# Tuning a nanobody against the DNA-binding protein DRN72_01550

A glutamine sits amid leucines and an isoleucine on a largely helical patch of the target, the DNA-binding protein DRN72_01550 from Euryarchaeota. The binder was a 112-residue nanobody. All structures and outcomes here were computed, not measured.

Target sequence: MDEELDEIKKRRLAELQEIMMKEQMEAAERERIKMELEAQKQAVLRMILTSEARDRLNTLKLTRPELVEQIENQLVALANTGRIREKITDAKLKAMLGRLVSKRKDIKIARK

Starting nanobody: EVQLVESGGGLVQAGGSLRLSCVASGISIKNLILAWYRQPPGNERDWVATIMGSSTDYADSVKGRFTVSRDNAKNTLYLQMNSLEPEDTATYYCWDIILDIWGQGTLVTVSS

Backbone model:
Amino acid sequence: MDEELDEIKKRRLAELQEIMMKEQMEAAERERIKMELEAQKQAVLRMILTSEARDRLNTLKLTRPELVEQIENQLVALANTGRIREKITDAKLKAMLGRLVSKRKDIKIARK
Amino acid sequence: EVQLVESGGGLVQAGGSLRLSCVASGISIKNLILAWYRQPPGNERDWVATIMGSSTDYADSVKGRFTVSRDNAKNTLYLQMNSLEPEDTATYYCWDIILDIWGQGTLVTVSS
């Protein structure tokens, strides 16, 4: 008589379904948190970059998204230190990007 | 105030190993784009290595011998130098490329 075994299988199926539902809810919550953190990052960038500077980063993001992400994260970290007193202009951003390009093209930077 | 301070330099025999440290203060190292440079006696600074996120890049002269890494808990960038040669003798600097901030340097001397 396998009725007791069938009841054990039903219980285990219900437990698996509960676990799967919990994992699905946790994945959805992680995605919501990720979107909120990205929105917060962009809000900080709007406060510390001029619109022209933001446009330059957004254009560069189309071809070099990983590079732009690292630059954005560092600028947000800088903003959190309180060192940014004026919005970063497009000219300042171009200078920052120029240092990165110079490093990547095997230049030598002499500083005494 | 954001500062970078190098340490770990010293005298080592050719073929030896040495690990340099660069400690950041006033900002989290996690999101910084950082580089190691070195200045041999009487010469200009030469690029050694760069770390950006999880991506690393090395000068040909040190590739396979040097490894850059970071420890976010200690807010420290490391340069592991193996198979040292007398030509590696230099003052080593860490540099935050975006912020244009240099450390004061640490001297490495490799004897024959």
């Amino acid at each position: 008589m396998d009725e007791e075994l069938d009841e054990i299988k039903k219980r285990r199926l219900a437990e698996l379904q509960e676990i799967m539902m919990k994992e699905q809810m946790e994945a959805a919550e992680r995605e919501r948190i990720k979107m909120e953190l990205e929105a917060q990052k962009q809000a900080v960038l709007r406060m510390i970059l001029t619109s022209e500077a933001r446009d330059r980063l957004n254009t560069l993001k189309l071809t070099r998204p990983e590079l732009v992400e690292q630059i954005e994260n560092q600028l947000v970290a800088l903003a959190n230190t309180g060192r940014i007193r004026e919005k970063i202009t497009d000219a300042k951003l171009k200078a920052m990007l120029g240092r990165l390009v110079s490093k990547r093209k095997d230049i030598k930077i002499a500083r005494k | 105030e954001v500062q970078l301070v190098e340490s770990g330099g010293g005298l080592v025999q050719a073929g030896g190993s040495l690990r340099l440290s660069c400690v950041a203060s006033g900002i989290s190292i996690k999101n910084l784009i950082l580089a190691w440079y070195r200045q041999p006696p009487g010469n200009e600074r030469d690029w050694v290595a760069t770390i950006m996120g999880s991506s690393t890049d090395y000068a040909d002269s040190v590739k396979g011998r040097f490894t850059v890494s970071r420890d976010n808990a200690k807010n420290t960038l490391y340069l592991q130098m193996n198979s040292l040669e007398p030509e590696d003798t230099a003052t080593y600097y860490c540099w935050d490329i975006i912020l244009d901030i240099w450390g004061q340097g640490t001297l490495v001397t490799v004897s024959s």

That glutamine, target Gln74, initially met two of the nanobody's three binding loops, CDR1 and CDR3. Numbering is sequential along each chain, not by an antibody scheme. Each step replaced binder residues in the best design so far, and only improvements were carried forward.

## Step 1: Ile33 to Tyr, Leu99 to Ile

In CDR1, Ile33 lay against target Gln70 and Leu100 and made a backbone hydrogen bond to Gln74. In CDR3, Leu99 touched target Leu78. With tyrosine and isoleucine there, predicted recognition was far poorer than in the starting design. No reliable pose emerged. Tyrosine may have been too bulky, but either replacement could have been responsible.

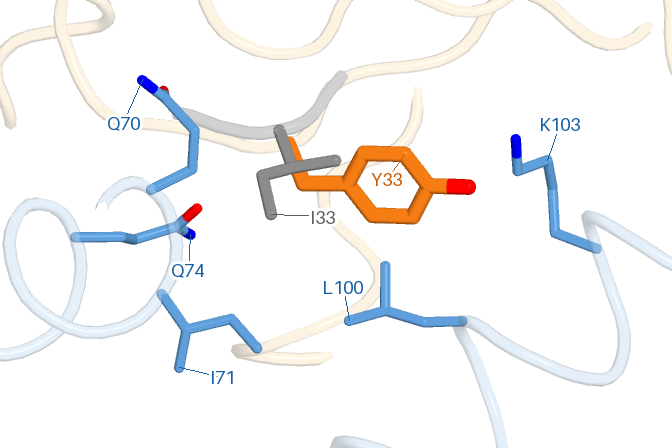
Ile33 to Tyr overlaid on the earlier pose, with the old side chain gray, the new one orange, and target residues including Gln70 and Leu100 blue. Only one of the repeated predictions is pictured each time, with dashes for its possible hydrogen bonds; the text goes by what most predictions agree on, which may be fewer bonds.

## Step 2: Asp96 to Glu, Asp100 to Phe

In CDR3, Asp96 hydrogen-bonded to target Gln74, and Asp100 rested on target Arg99. The variant's predicted engagement faded sharply, and its placement was uncertain. Lengthening one acid or removing the other from beside an arginine could each have hurt.

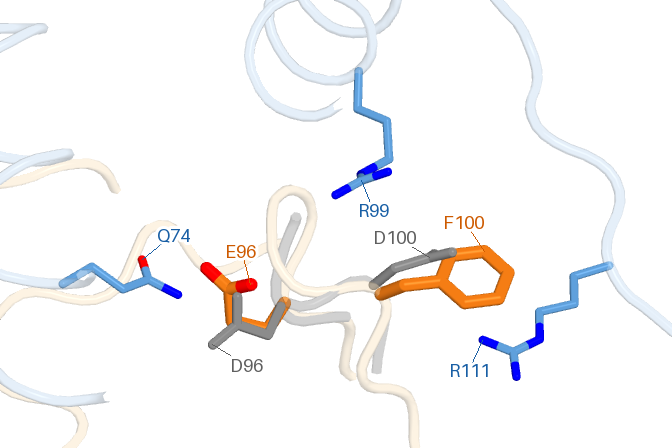
Asp96 to Glu and Asp100 to Phe overlaid on the earlier pose, with target Gln74 and Arg99.

## Step 3: Asn31 to Asp, Asp100 to Gly

Asn31 in CDR1 touched target Asn73, while binder Asp100 met target Arg99. In the model, these replacements rendered the binder less sticky. Without a dependable pose, contacts could not explain why.

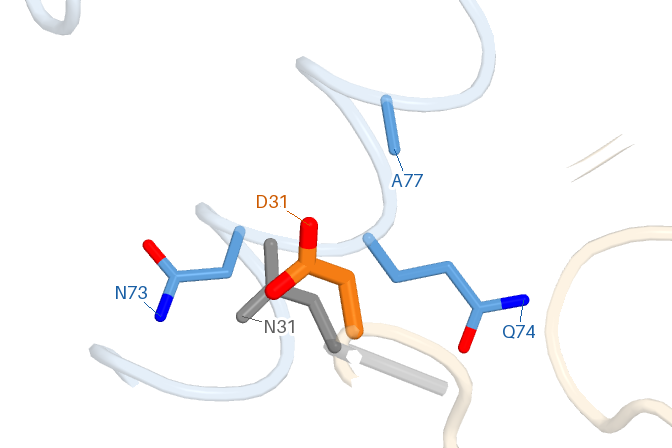
Asn31 to Asp, with target Asn73, Gln74 and Ala77.

## Step 4: Ile27 to Lys, Trp95 to Phe

Ile27 in CDR1 sat against target Ala77 and Thr81, and Trp95 in CDR3 against target Arg99. The model said the pair greatly weakened the interface, and it offered no trustworthy pose. Lysine may have suited that uncharged patch poorly, or the smaller ring may have given the arginine less support.

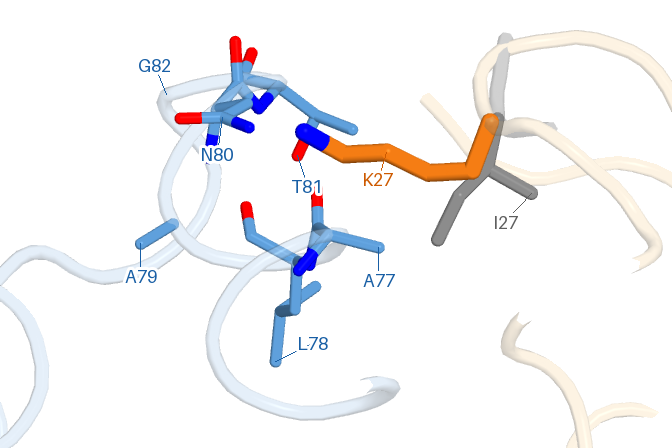
Ile27 to Lys overlaid on the earlier pose, with target Ala77 and Thr81.

## Step 5: Gly26 to Tyr, Gly53 to Trp

Gly26 in CDR1 grazed target Thr81, and Gly53 in CDR2 grazed target Gln70. The two aromatics likely made the binder neither tighter nor looser, so the starting design stayed.

Binder Tyr26 only brushed the surface, while Trp53 settled against target Gln70. Binder Tyr37 and Asp57 gained polar links to target Lys103, but binder Met52 left target Leu67. Gains and losses may have cancelled.

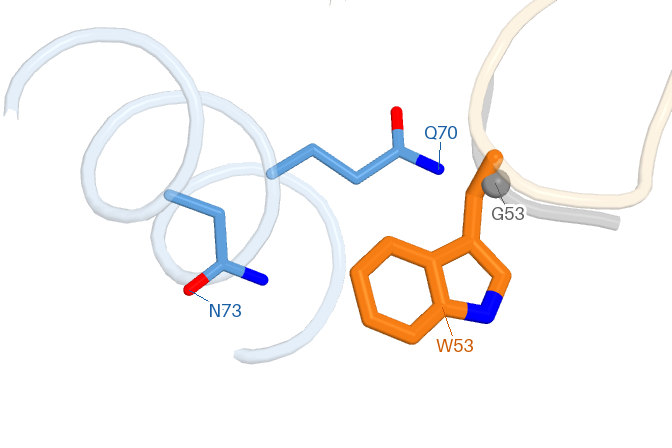
Gly53 to Trp, with target Gln70 and Asn73.

## Step 6: Asn31 to Asp, Ile98 to Phe

Binder Asn31 touched target Asn73, and Ile98 in CDR3 contacted target Gln74, Met96 and Leu100. When aspartate and phenylalanine went in, predicted affinity rose, and both were kept.

Asp31 hydrogen-bonded to target Asn73 and made a backbone hydrogen bond to Gln74. Phe98 retained the isoleucine's contacts and added target Ile71, Leu75, Leu93 and Leu97. The ring plausibly filled a hydrophobic hollow more completely, while a carboxylate readily accepts hydrogen bonds from an amide. Neither could take sole credit.

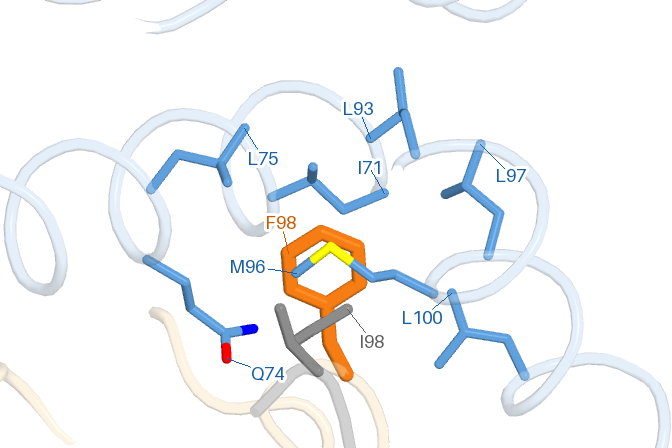
Ile98 to Phe, with target Ile71, Leu75, Leu93 and Leu97.

## Step 7: Gly26 to Ser, Leu32 to Ile

In CDR1, Gly26 now brushed target Ala77, while Leu32 leaned on target Gln74 and made a backbone hydrogen bond to Gln70. In the variant, predicted recognition improved over the best design so far, and both replacements were carried forward.

Ser26 only skimmed target Ala77 and Thr81, and Ile32 scarcely reached target Gln70 and Gln74. These contacts did not explain the gain.

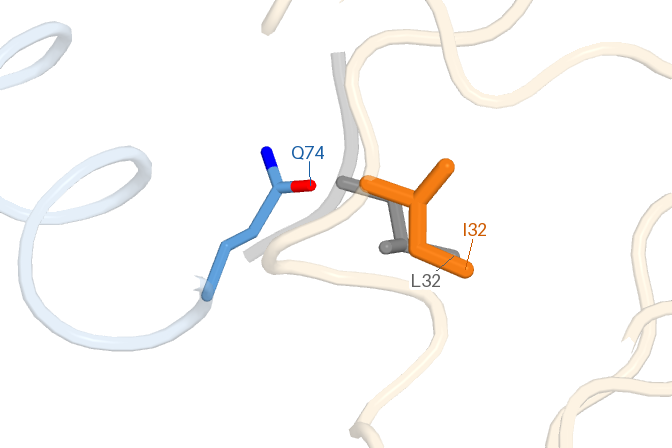
Leu32 to Ile, with target Gln74.

## Step 8: Ile32 to Leu, Asp96 to Thr

Binder Ile32 and Asp96 both lightly touched target Gln74. With leucine and threonine, engagement likely faded a great deal.

Leu32 pressed on target Gln74 and Thr96 hydrogen-bonded to it, but the pose shifted, and binder Ile27 lost target Gln74 and Ala77. Closer local contacts may have come at the expense of the overall fit.

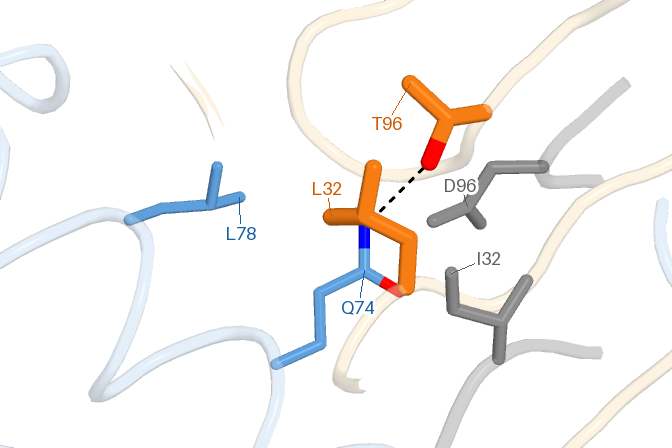
Ile32 to Leu and Asp96 to Thr, with target Gln74 and Leu78.

## Step 9: Ile27 to Asn, Ile32 to Leu

Binder Ile27 rested on target Gln74 and Ala77, while binder Ile32 grazed target Gln70 and Gln74. The replacements rendered the modelled binder much less sticky.

Leu32 again met target Gln74, but Asn27 hardly reached the target, and binder Phe98 lost target Leu97. As in step 4, a polar residue at position 27 may have sacrificed useful packing, although Leu32 was also suspect.

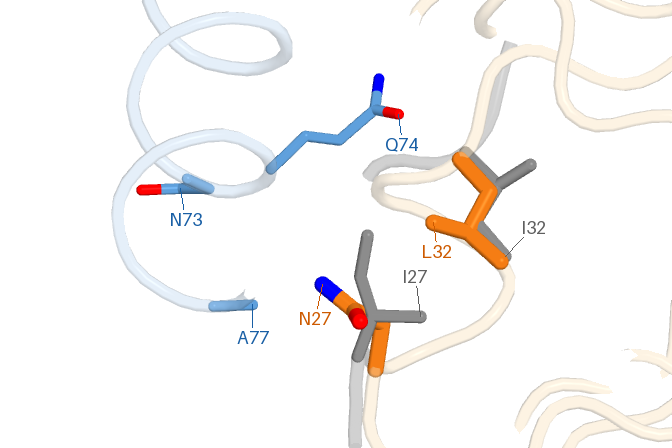
Ile27 to Asn and Ile32 to Leu, with target Gln74 and Ala77.

## Step 10: Ser26 to Leu, Ile33 to Leu

In CDR1, Ser26 skimmed target Ala77 and Thr81, and Ile33 contacted target Leu100. The model said the two leucines weakened the interface severely.

Leu26 found no lasting partner. Leu33 reached target Gln70, Gln74 and Leu100, yet binder Ile27 lost target Gln74 and binder Phe98 lost target Leu97. Different branching at position 33 may have unsettled these other contacts.

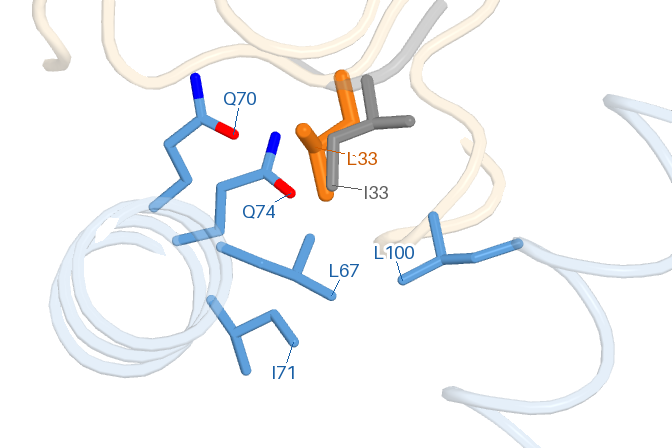
Ile33 to Leu, with target Gln70, Gln74 and Leu100.

## Step 11: Ser26 to Gly, Asp31 to Asn

Binder Ser26 lay lightly on target Ala77 and Thr81, while binder Asp31 hydrogen-bonded to target Asn73 and Gln74. Restoring the original residues likely made a far looser binder, with no convincing pose. Phe98 and Ile32 were still present, so they apparently needed Asp31, Ser26 or both.

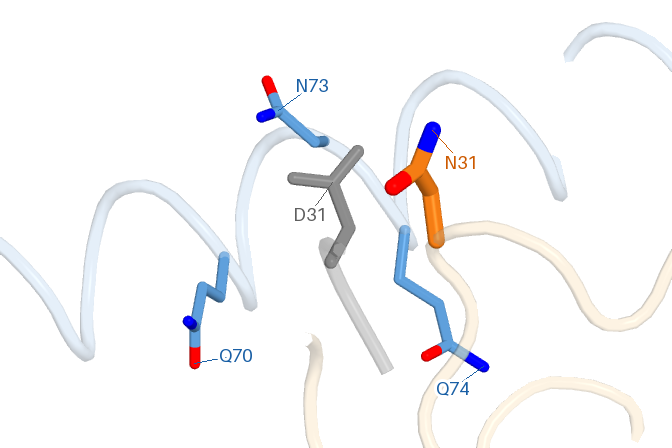
Asp31 to Asn, with target Gln70, Asn73 and Gln74.

## Step 12: Asp31 to Asn, Phe98 to Ile

Binder Asp31 bonded to target Asn73, and binder Phe98 occupied the target's hydrophobic hollow. When both were reverted, predicted affinity fell steeply. The variant could not be placed reliably, but the result supported this pair's value without separating their shares.

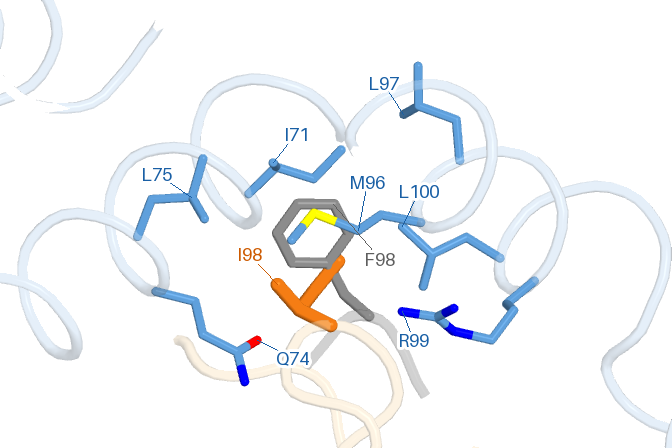
Phe98 to Ile, with target Ile71, Leu75, Met96 and Leu97.

## Step 13: Gly53 to Ser, Ser54 to Glu

In CDR2, Gly53 just reached target Gln70, and Ser54 had no consistent partner. In the variant, predicted recognition improved, and it became the best design so far.

Ser53 nestled against target Glu66 and Gln70, making both side-chain and backbone hydrogen bonds to the latter. Glu54 formed a salt bridge with target Arg64, though it also lay near the like-charged Glu66. The new polar contacts probably outweighed that repulsion.

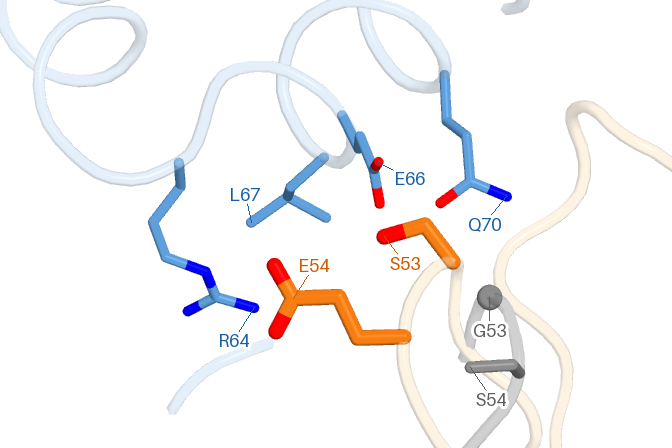
Gly53 to Ser and Ser54 to Glu, with target Arg64, Glu66 and Gln70.

## Step 14: Met52 to Leu, Leu99 to Tyr

Met52 in CDR2 touched target Leu67, and binder Leu99 now touched target Gln74. The variant's predicted engagement faded drastically, leaving no credible pose. Leucine may have lacked methionine's flexible reach, or tyrosine may have crowded the interface.

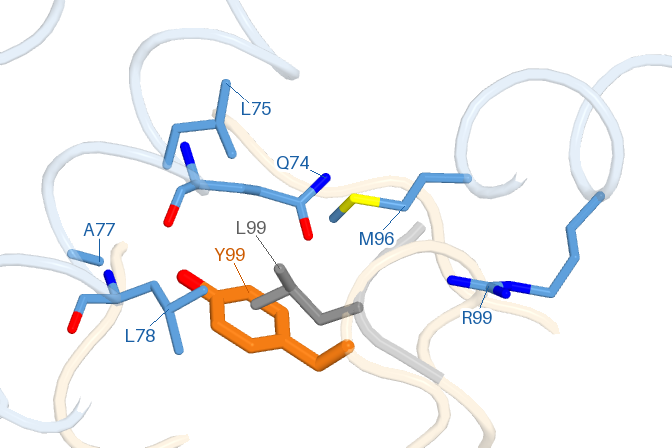
Leu99 to Tyr overlaid on the earlier pose, with target Gln74 and Leu78.

## Step 15: Glu54 to Ser, Leu99 to Asn

Binder Glu54 paired with target Arg64, while binder Leu99 lay against target Gln74. In the prediction, serine and asparagine rendered the binder far less sticky. The pose was unresolved, but losing a salt bridge, a nonpolar contact or both was a plausible cause.

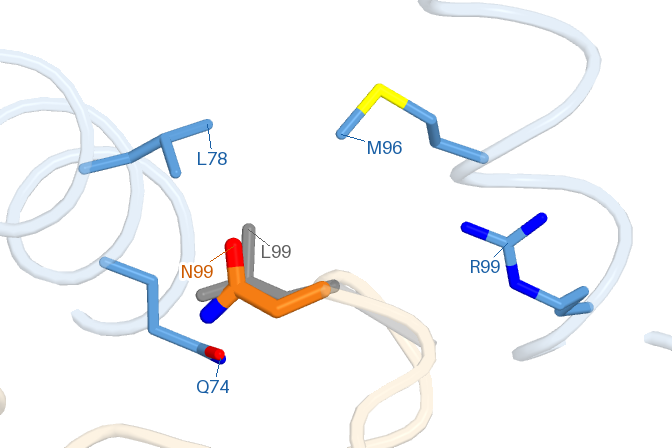
Leu99 to Asn overlaid on the earlier pose, with target Gln74 and Leu78.

## Step 16: Ser53 to Val, Asp96 to Gly

Binder Ser53 hydrogen-bonded to target Gln70, and binder Asp96 grazed target Gln74. The model said the replacements greatly weakened the interface.

Val53 kept the backbone bond and reached target Leu67 but, lacking a hydroxyl, lost the side-chain bond. Gly96 made no stable contact, and binder Phe98 lost target Leu93. The missing hydroxyl or a more flexible CDR3 could have been responsible.

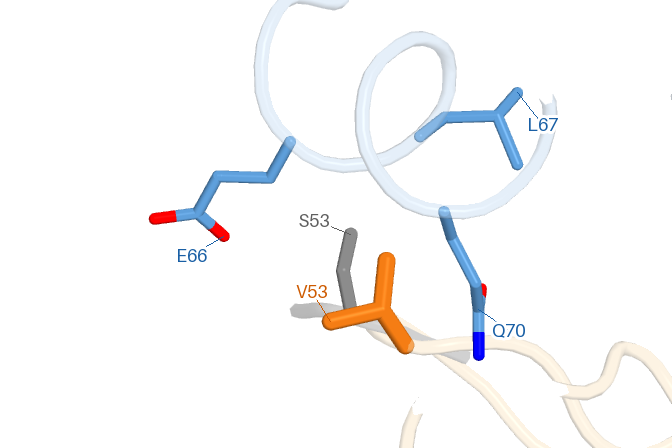
Ser53 to Val, with target Glu66, Leu67 and Gln70.

## Step 17: Asp96 to Gln, Phe98 to Leu

In CDR3, Asp96 brushed target Gln74, while Phe98 sat among the target's leucines. When glutamine and leucine went in, predicted affinity fell sharply, and no firm pose emerged. Leucine may have underfilled the hollow, though every variant replacing Asp96 had fared badly, suggesting that it helped shape the loop.

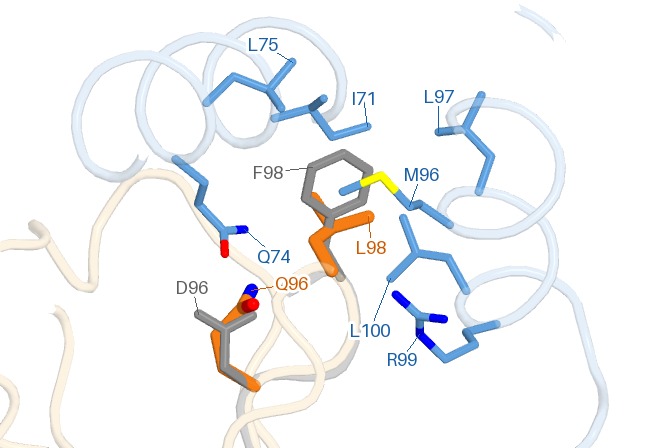
Asp96 to Gln and Phe98 to Leu overlaid on the earlier pose, with target Gln74, Leu75 and Leu97.

## Step 18: Asp31 to His, Ser53 to Tyr

Binder Asp31 and Ser53 hydrogen-bonded to target Asn73 and Gln70, respectively. The two rings likely made a much looser binder, whose position was uncertain. Disrupted hydrogen bonds were a plausible cause. Bulk at position 53 was a less complete explanation, since tryptophan had been tolerated there in step 5.

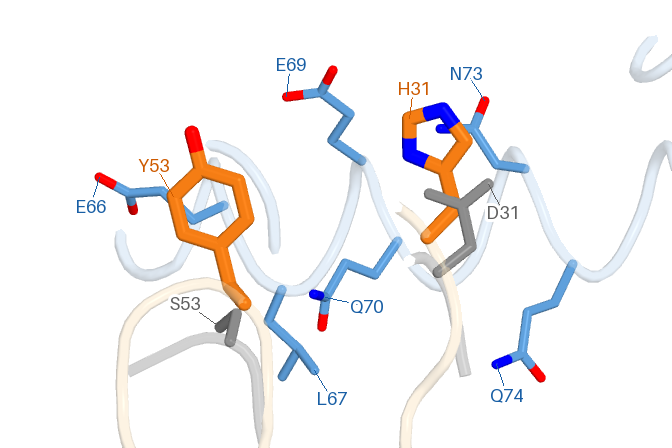
Asp31 to His and Ser53 to Tyr, with target Glu66, Gln70 and Asn73.

## The resulting design

The overall best came from step 13 and carried Ser26, Asp31, Ile32, Ser53, Glu54 and Phe98. It was predicted to bind far better than the starting design, with moderate confidence in its interface.

Final nanobody: EVQLVESGGGLVQAGGSLRLSCVASSISIKDIILAWYRQPPGNERDWVATIMSESTDYADSVKGRFTVSRDNAKNTLYLQMNSLEPEDTATYYCWDIFLDIWGQGTLVTVSS

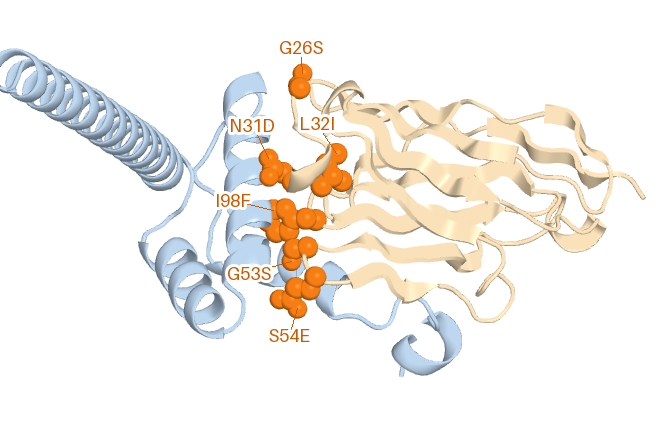
The final complex, with the target pale blue, the binder pale orange, and side chains that differ from the start as orange spheres.

## What this target wants from a binder

The predictions favored phenylalanine at binder position 98, reaching the hydrophobic hollow beside target Gln74. They also favored well-matched polar partners: aspartate at 31 for target Asn73, serine at 53 for target Gln70, and glutamate at 54 for target Arg64. Nonpolar binder residues Ile27, Ile33, Met52 and Leu99 supplied supporting contacts, while Trp95, Ile97 and Asp100 met target Arg99. Binder Ser26, Ile32 and Asp96 seemed worth keeping despite their slight contact.

The predictions argued against polar residues at binder position 27, smaller aliphatic ones at 98, and giving up the hydrogen bonds at 31 and 53. Even exchanging isoleucine for leucine at 32 or 33 accompanied large losses. Because replacements always came in pairs, each single-position preference remained an inference.